# Side-chain swaps in a minibinder against CutA

The starting design was a 94-residue minibinder that laid two helices against the bacterial divalent-cation tolerance protein CutA.

Target sequence: MRDAFWVYVTAENEAEAKLIAKTVVEERLAACANLLGGIQSIYWWEGKVCEGEEVALVLKTSNARKTELIDRIKQLHSYDCPCIVCLPIADGNPGFLSWIAAETS

Starting design: SEELAREAARHRERLRELSTANAEVFAAALEVGAPEEEARKPKKAIGRAVRHVHFELQGEPSREELDTIAGELRDISRAIAAFARELVLPYHHH

Co-folded model of the target and the binder:
């Protein structure tokens, strides 16, 4: 069972993405954050296909912190239903995976 | 039609500016030690207004819709100013 998670988040803008990233890393809810930059989003909203610009970020966290991380991002986020999705990390550099667990303990 | 498209583009740009300002005011409120739970309320309310205007700007808005959007952008701007006045300024230089 993998203990580390790759968490994908989209934010409304760069200022929001940076605030989320800094806050959750400082609070030890994520070991690190990668700000991926601007993206184009295409999505359903109120029966219509909409387009917009967002900012993507990735967080790495442990299973122990995953639920608290999601809740914290929701609090910091401007959206009522933000994109926050977790993918278990199936494999990787063992030292890095151990580091994720160590920094979020 | 071409005039309407230019106005819609200006509104989209203004909306992006207001969206960023909302996030910046919220970050400032947290930095100066305002109660986070109180700061989340205006941040979320403004965020919902921003997303509503974003929805109205999908497609090709009519003249009437653009006039409504212009008013909504002004309301959002005022709400951000009030947010800063109420939740940043009182805690600045504490």
């Amino acid at each position: 069972m993998r203990d580390a998670f790759w968490v994908y988040v989209t934010a409304e803008n760069e200022a929001e993405a940076k605030l989320i990233a800094k806050t959750v890393v400082e609070e030890r809810l994520a070991a690190c954050a990668n700000l991926l930059g601007g993206i184009q989003s295409i999505y359903w909203w109120e029966g219509k296909v909409c387009e917009g610009e967002e900012v993507a970020l990735v967080l790495k966290t442990s299973n122990a912190r995953k639920t608290e991380l999601i809740d914290r991002i929701k609090q910091l986020h401007s959206y009522d239903c933000p994109c926050i999705v977790c993918l278990p990390i199936a494999d990787g550099n063992p030292g890095f995976l151990s580091w994720i667990a160590a920094e979020t303990s | 039609s071409e005039e309407l498209a230019r106005e819609a583009a200006r509104h989209r740009e203004r909306l992006r500016e207001l969206s960023t300002a909302n996030a910046e005011v919220f970050a400032a409120a947290l930095e100066v030690g305002a109660p986070e739970e109180e700061a989340r309320k205006p941040k979320k309310a403004i965020g919902r207004a921003v997303r509503h205007v974003h929805f109205e700007l999908q497609g090709e808005p009519s003249r009437e819709e653009l006039d409504t959007i212009a008013g909504e952008l002004r309301d959002i701007s005022r709400a951000i100013a009030a947010f800063a006045r109420e939740l940043v300024l009182p805690y600045h230089h504490h």

All structures and changes in binding described here were computed, and none was measured.

The binder's first helix ran past target E12, N13, A15 and E16, and set F26 against target L19 and L76. Its second helix formed salt bridges with target R72 and D80, hydrogen-bonded to the backbone between them, and ended at the target strands carrying Y43, W45 and C50. Each mutant was made from the current lead, initially the starting design, and compared with it.

## A23T

Binder A23, in the first helix, rested against target A15 and E16. Swapping it for threonine increased predicted affinity, and the mutant became the current lead. T23 kept that packing and added a hydrogen bond to target N13, so the gain probably came from its hydroxyl.

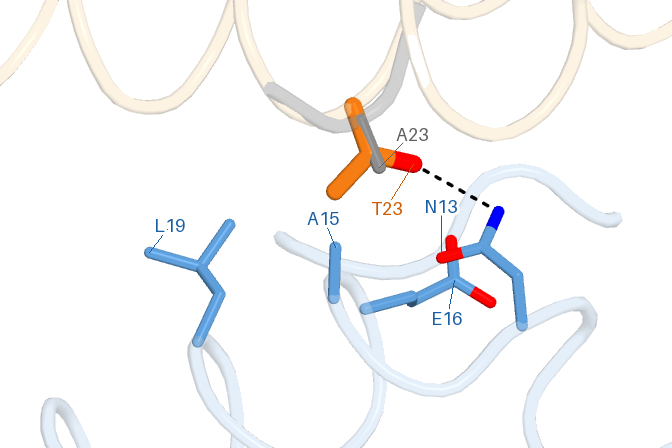
A23T near target N13, A15, E16 and L19, with the old side chain in gray, the new one in orange and target residues in blue. Here and below, any dashes link polar atoms that lie close in one sampled model; the description keeps to bonds found in a majority of the models.

## F55L

Near the end of the second helix, binder F55 lay across target W45, E46, K48 and C50. Leucine left computed binding about the same and was not kept. L55 reached only W45 and E46, which suggests that the phenyl ring's wider coverage added little.

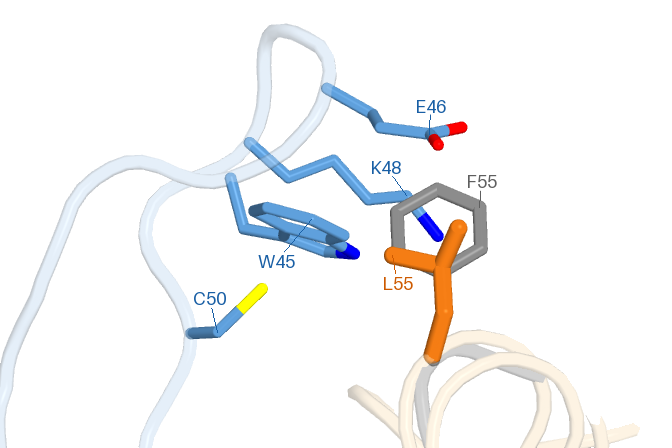
F55L beside target W45, E46, K48 and C50.

## E36H

Binder E36, in the second helix, formed a salt bridge with target R72. The histidine mutant underperformed in silico and was dropped. H36 only grazed R72, and a mostly neutral ring presumably could not replace the carboxylate's attraction to arginine.

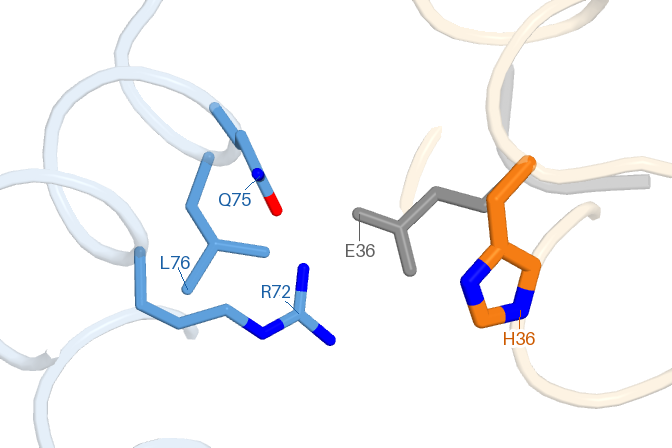
E36H with target R72, Q75 and L76.

## V50I

Binder V50, in the second helix, made marginal contact with target E12. With isoleucine, predicted affinity held level, and valine stayed. The contact remained just as faint, so the extra carbon apparently found nothing useful to cover.

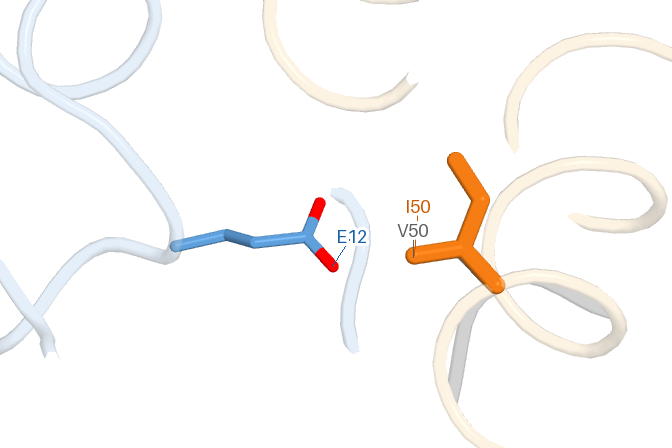
V50I next to target E12.

## F26W

Binder F26, in the first helix, covered the hydrophobic side chains of target L19 and L76. Tryptophan was expected neither to help nor to hurt, and was not adopted. W26 covered the same leucines and hydrogen-bonded to the L76 backbone. Binder L30 also picked up contact with target L19, and binder R40 bonded to the target Q75 backbone. These added contacts did not explain the flat result.

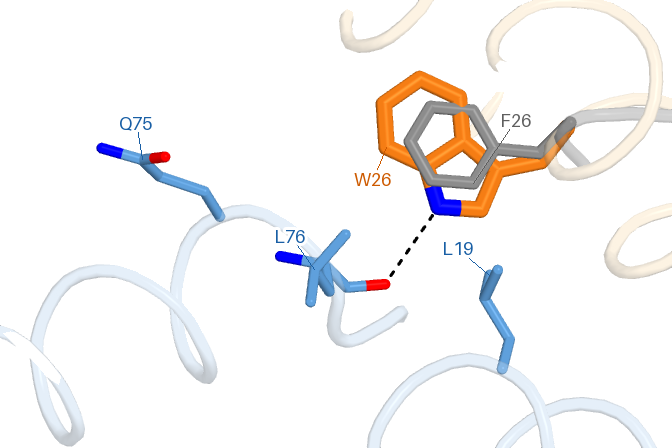
F26W among target L19, Q75 and L76.

## F55H

Binder F55, which spanned target W45, E46, K48 and C50, was next swapped for histidine. This mutant was predicted to bind better and took over as the current lead. H55 hydrogen-bonded to target Y43 and W45 while nestling against both and C50, although binder A27 drew away from target L19. Tyrosine and tryptophan carry polar groups on their rings, and histidine likely suited them by pairing a flat surface with hydrogen bonding, which neither phenylalanine nor leucine could do.

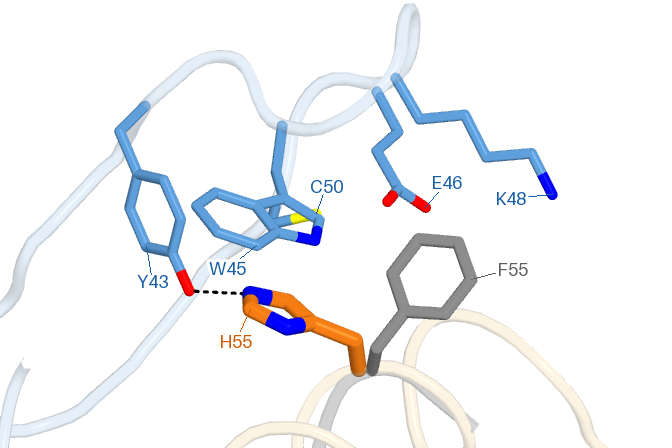
F55H with target Y43, W45, E46, K48 and C50.

## E24L

Binder E24, in the first helix, just brushed target A15. Computed binding showed no clear change with leucine, so glutamate remained. L24 did settle against A15, but so small a hydrophobic contact was probably worth little.

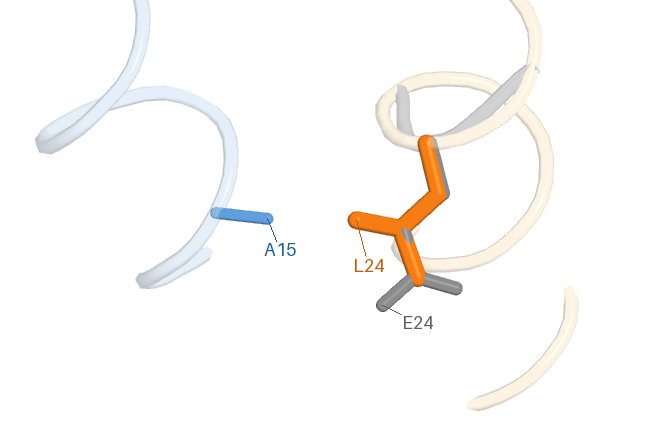
E24L next to target A15.

## E36V

Valine replaced binder E36, the salt-bridge partner of target R72. Predicted affinity decreased, and the swap was discarded. V36 leaned on target Q75, while binder K43 traded its bond to the Q75 backbone for a salt bridge with target E16 and contact with S78. Binder R40 also moved away from the like charge of R72. As with histidine, losing the E36 salt bridge was the likeliest cause, apparently outweighing any gains nearby.

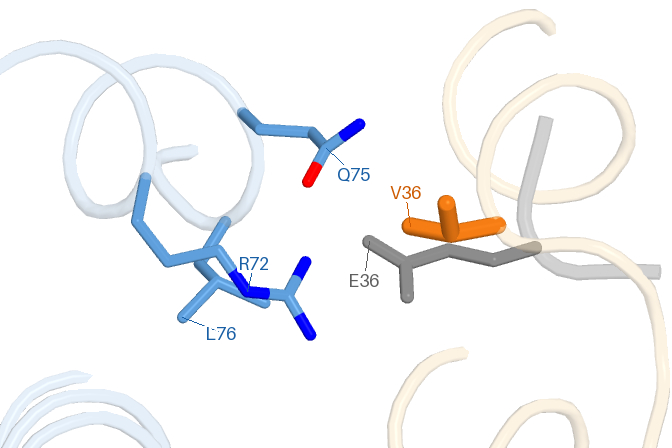
E36V with target R72, Q75 and L76.

## R51D

Binder R51, in the second helix, lay against target Y79. Computed binding went down with aspartate, and arginine was retained. D51 lost Y79 and scarcely reached target W45, and new contacts from binder A27 to target L19 and binder K43 to target S78 did not compensate. Aspartate was probably too short to cover the tyrosine ring, and its charge may have suited this acidic region poorly.

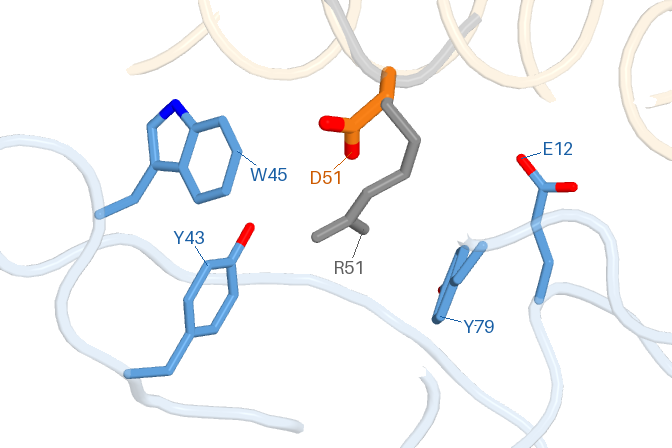
R51D among target E12, Y43, W45 and Y79.

## A27V

In the current lead, binder A27 of the first helix only skimmed target L19. The valine mutant performed comparably in silico and was set aside. V27 made fuller contact with L19, but binder F26 lost target L76. Binder K43 also gave up backbone bonds to target Q75 and H77 for a salt bridge with E16. The gains and losses may have cancelled.

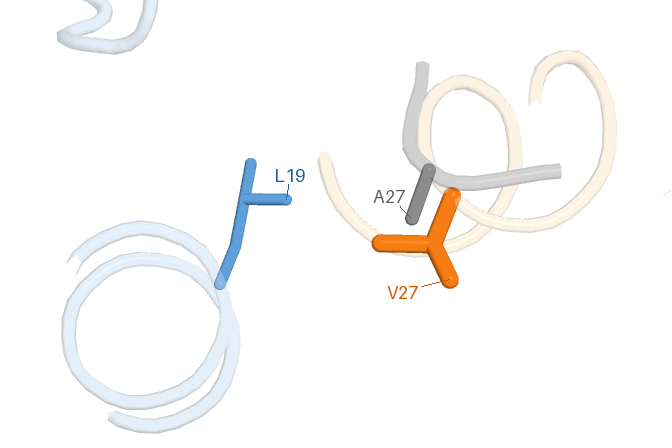
A27V next to target L19.

## H55A

Binder H55, which hydrogen-bonded to target Y43 and W45 and touched C50, was swapped for alanine. The mutant was predicted to bind worse, so histidine stayed. A55 made only a hydrogen bond from its backbone to target K48, supporting the inference that the histidine ring's contacts mattered.

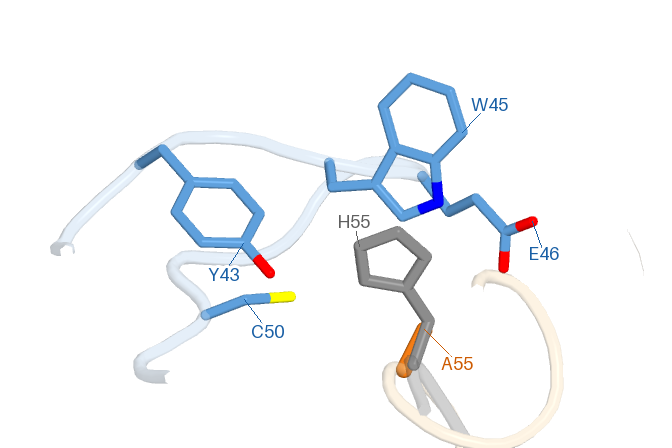
H55A beside target Y43, W45, E46 and C50.

## V50H

Binder V50, at the fringe of target E12, was changed to histidine. The swap was expected to hurt and was not carried forward. H50 pressed against E12 and hydrogen-bonded to it, but binder S19 lost its packing there. The bonds from binder T23 to target N13 and from binder K43 to the target Q75 backbone also disappeared. Since isoleucine was tolerated, the ring may have intruded on a site the first helix already used.

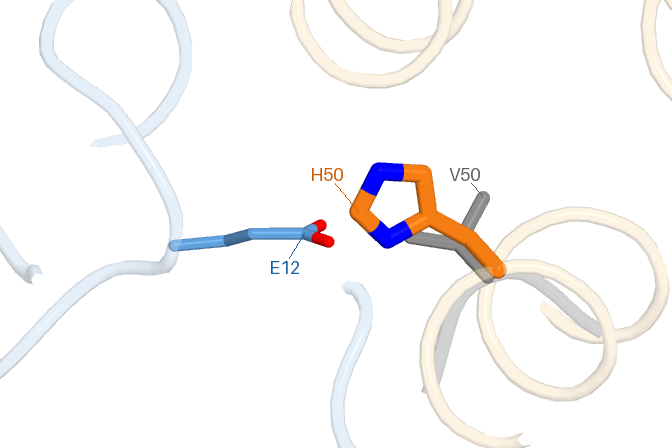
V50H next to target E12.

## K43Y

Binder K43, in the second helix, hydrogen-bonded to the backbone of target Q75, L76 and H77. The tyrosine mutant outperformed the current lead in silico and replaced it. Binder Y43 exchanged those bonds for a hydrogen bond to target E16 and packing against S78. A rigid ring with a polar tip may have fitted this space at less cost than a flexible, charged lysine, which is hard to strip of water.

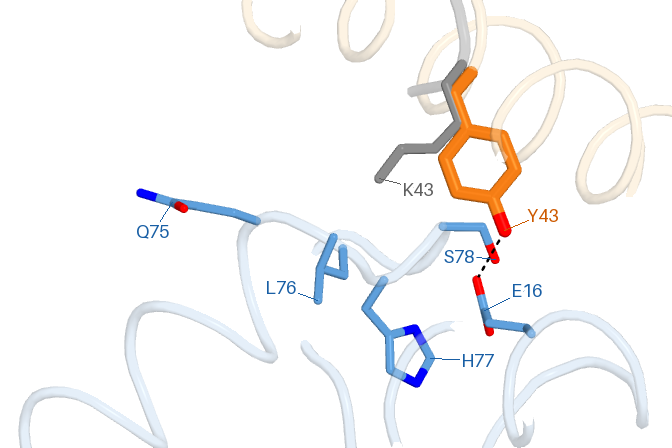
K43Y among target E16, Q75, L76, H77 and S78.

## H54K

Binder H54, in the second helix, hydrogen-bonded to target Y43 and the backbone of target E51. Lysine left predicted affinity essentially unchanged and was not kept. K54 instead formed a salt bridge with target E12, touched G52 and bonded to the E53 backbone, while binder S19 lost its hydrogen bond to E12. One polar network seemed to substitute for another of similar value.

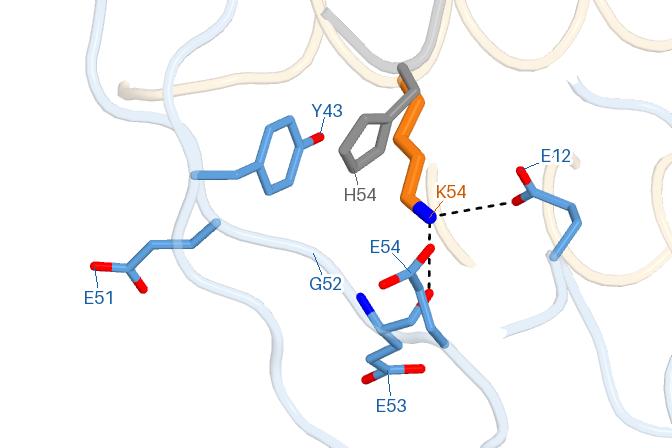
H54K with target E12, Y43, E51, G52, E53 and E54.

## R16T

Binder R16, in the first helix, had only a glancing contact with target E53. Threonine made no appreciable difference to computed binding, and the current lead stood. T16 had no persistent contact with the target, suggesting that the position contributed little to the interface.

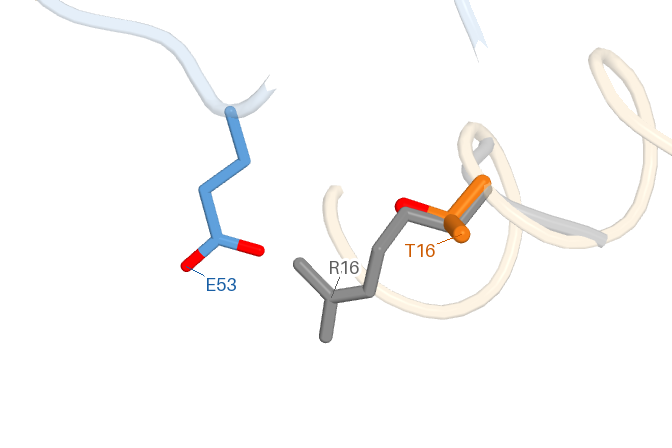
R16T near target E53.

## S19K

Binder S19, in the first helix, hydrogen-bonded to target E12 and N13 and sat against E12. The lysine mutant was predicted to bind about as well, and serine remained. K19 lost the side-chain hydrogen bonds but preserved the E12 packing and the bond from its own backbone to N13. Those contacts may have sufficed, perhaps aided by a positive charge near the glutamate.

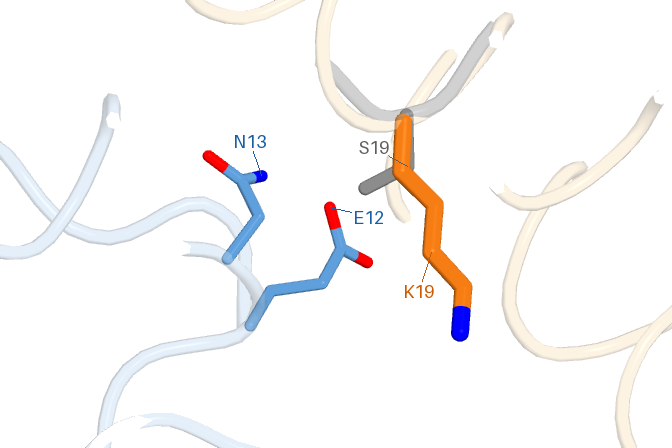
S19K beside target E12 and N13.

## The final design: A23T, K43Y and F55H

The best design overall carried A23T, K43Y and F55H. It was predicted to bind far better than the starting design, and its interface was modelled with confidence.

Final design: SEELAREAARHRERLRELSTANTEVFAAALEVGAPEEEARKPYKAIGRAVRHVHHELQGEPSREELDTIAGELRDISRAIAAFARELVLPYHHH

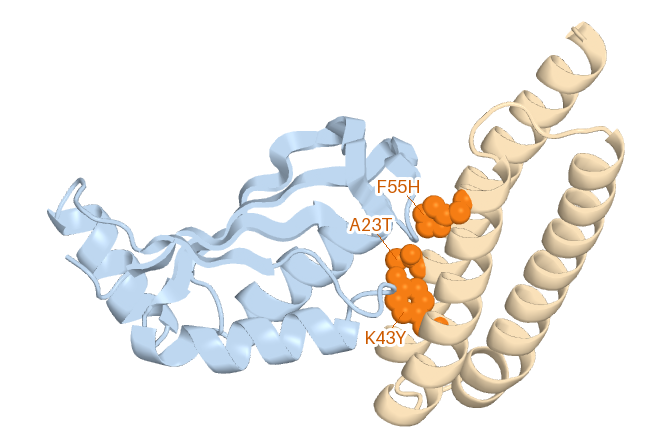
The final complex, with the target in pale blue, the binder in pale orange and the side chains changed by A23T, K43Y and F55H as orange spheres.

Against this face of CutA, the predictions favored side chains that both pack and hydrogen-bond: threonine at binder position 23 for target N13, tyrosine at 43 for target E16 and S78, and histidine at 55 for target Y43 and W45. They also favored keeping an acid at binder position 36 opposite target R72, and arginine at 51 along target Y79. Either aromatic tried at position 26 served the target's L19 and L76, while the swaps at binder positions 16, 19, 24, 27 and 54 were neutral. Binder R40, K44, R48 and Q58 also lined the interface but were not varied.

The changes to avoid, by these predictions, were removing the charge at binder position 36, placing a short acid at 51, trimming 55 to alanine, and putting histidine at 50, where a new hydrogen bond came at the expense of established ones.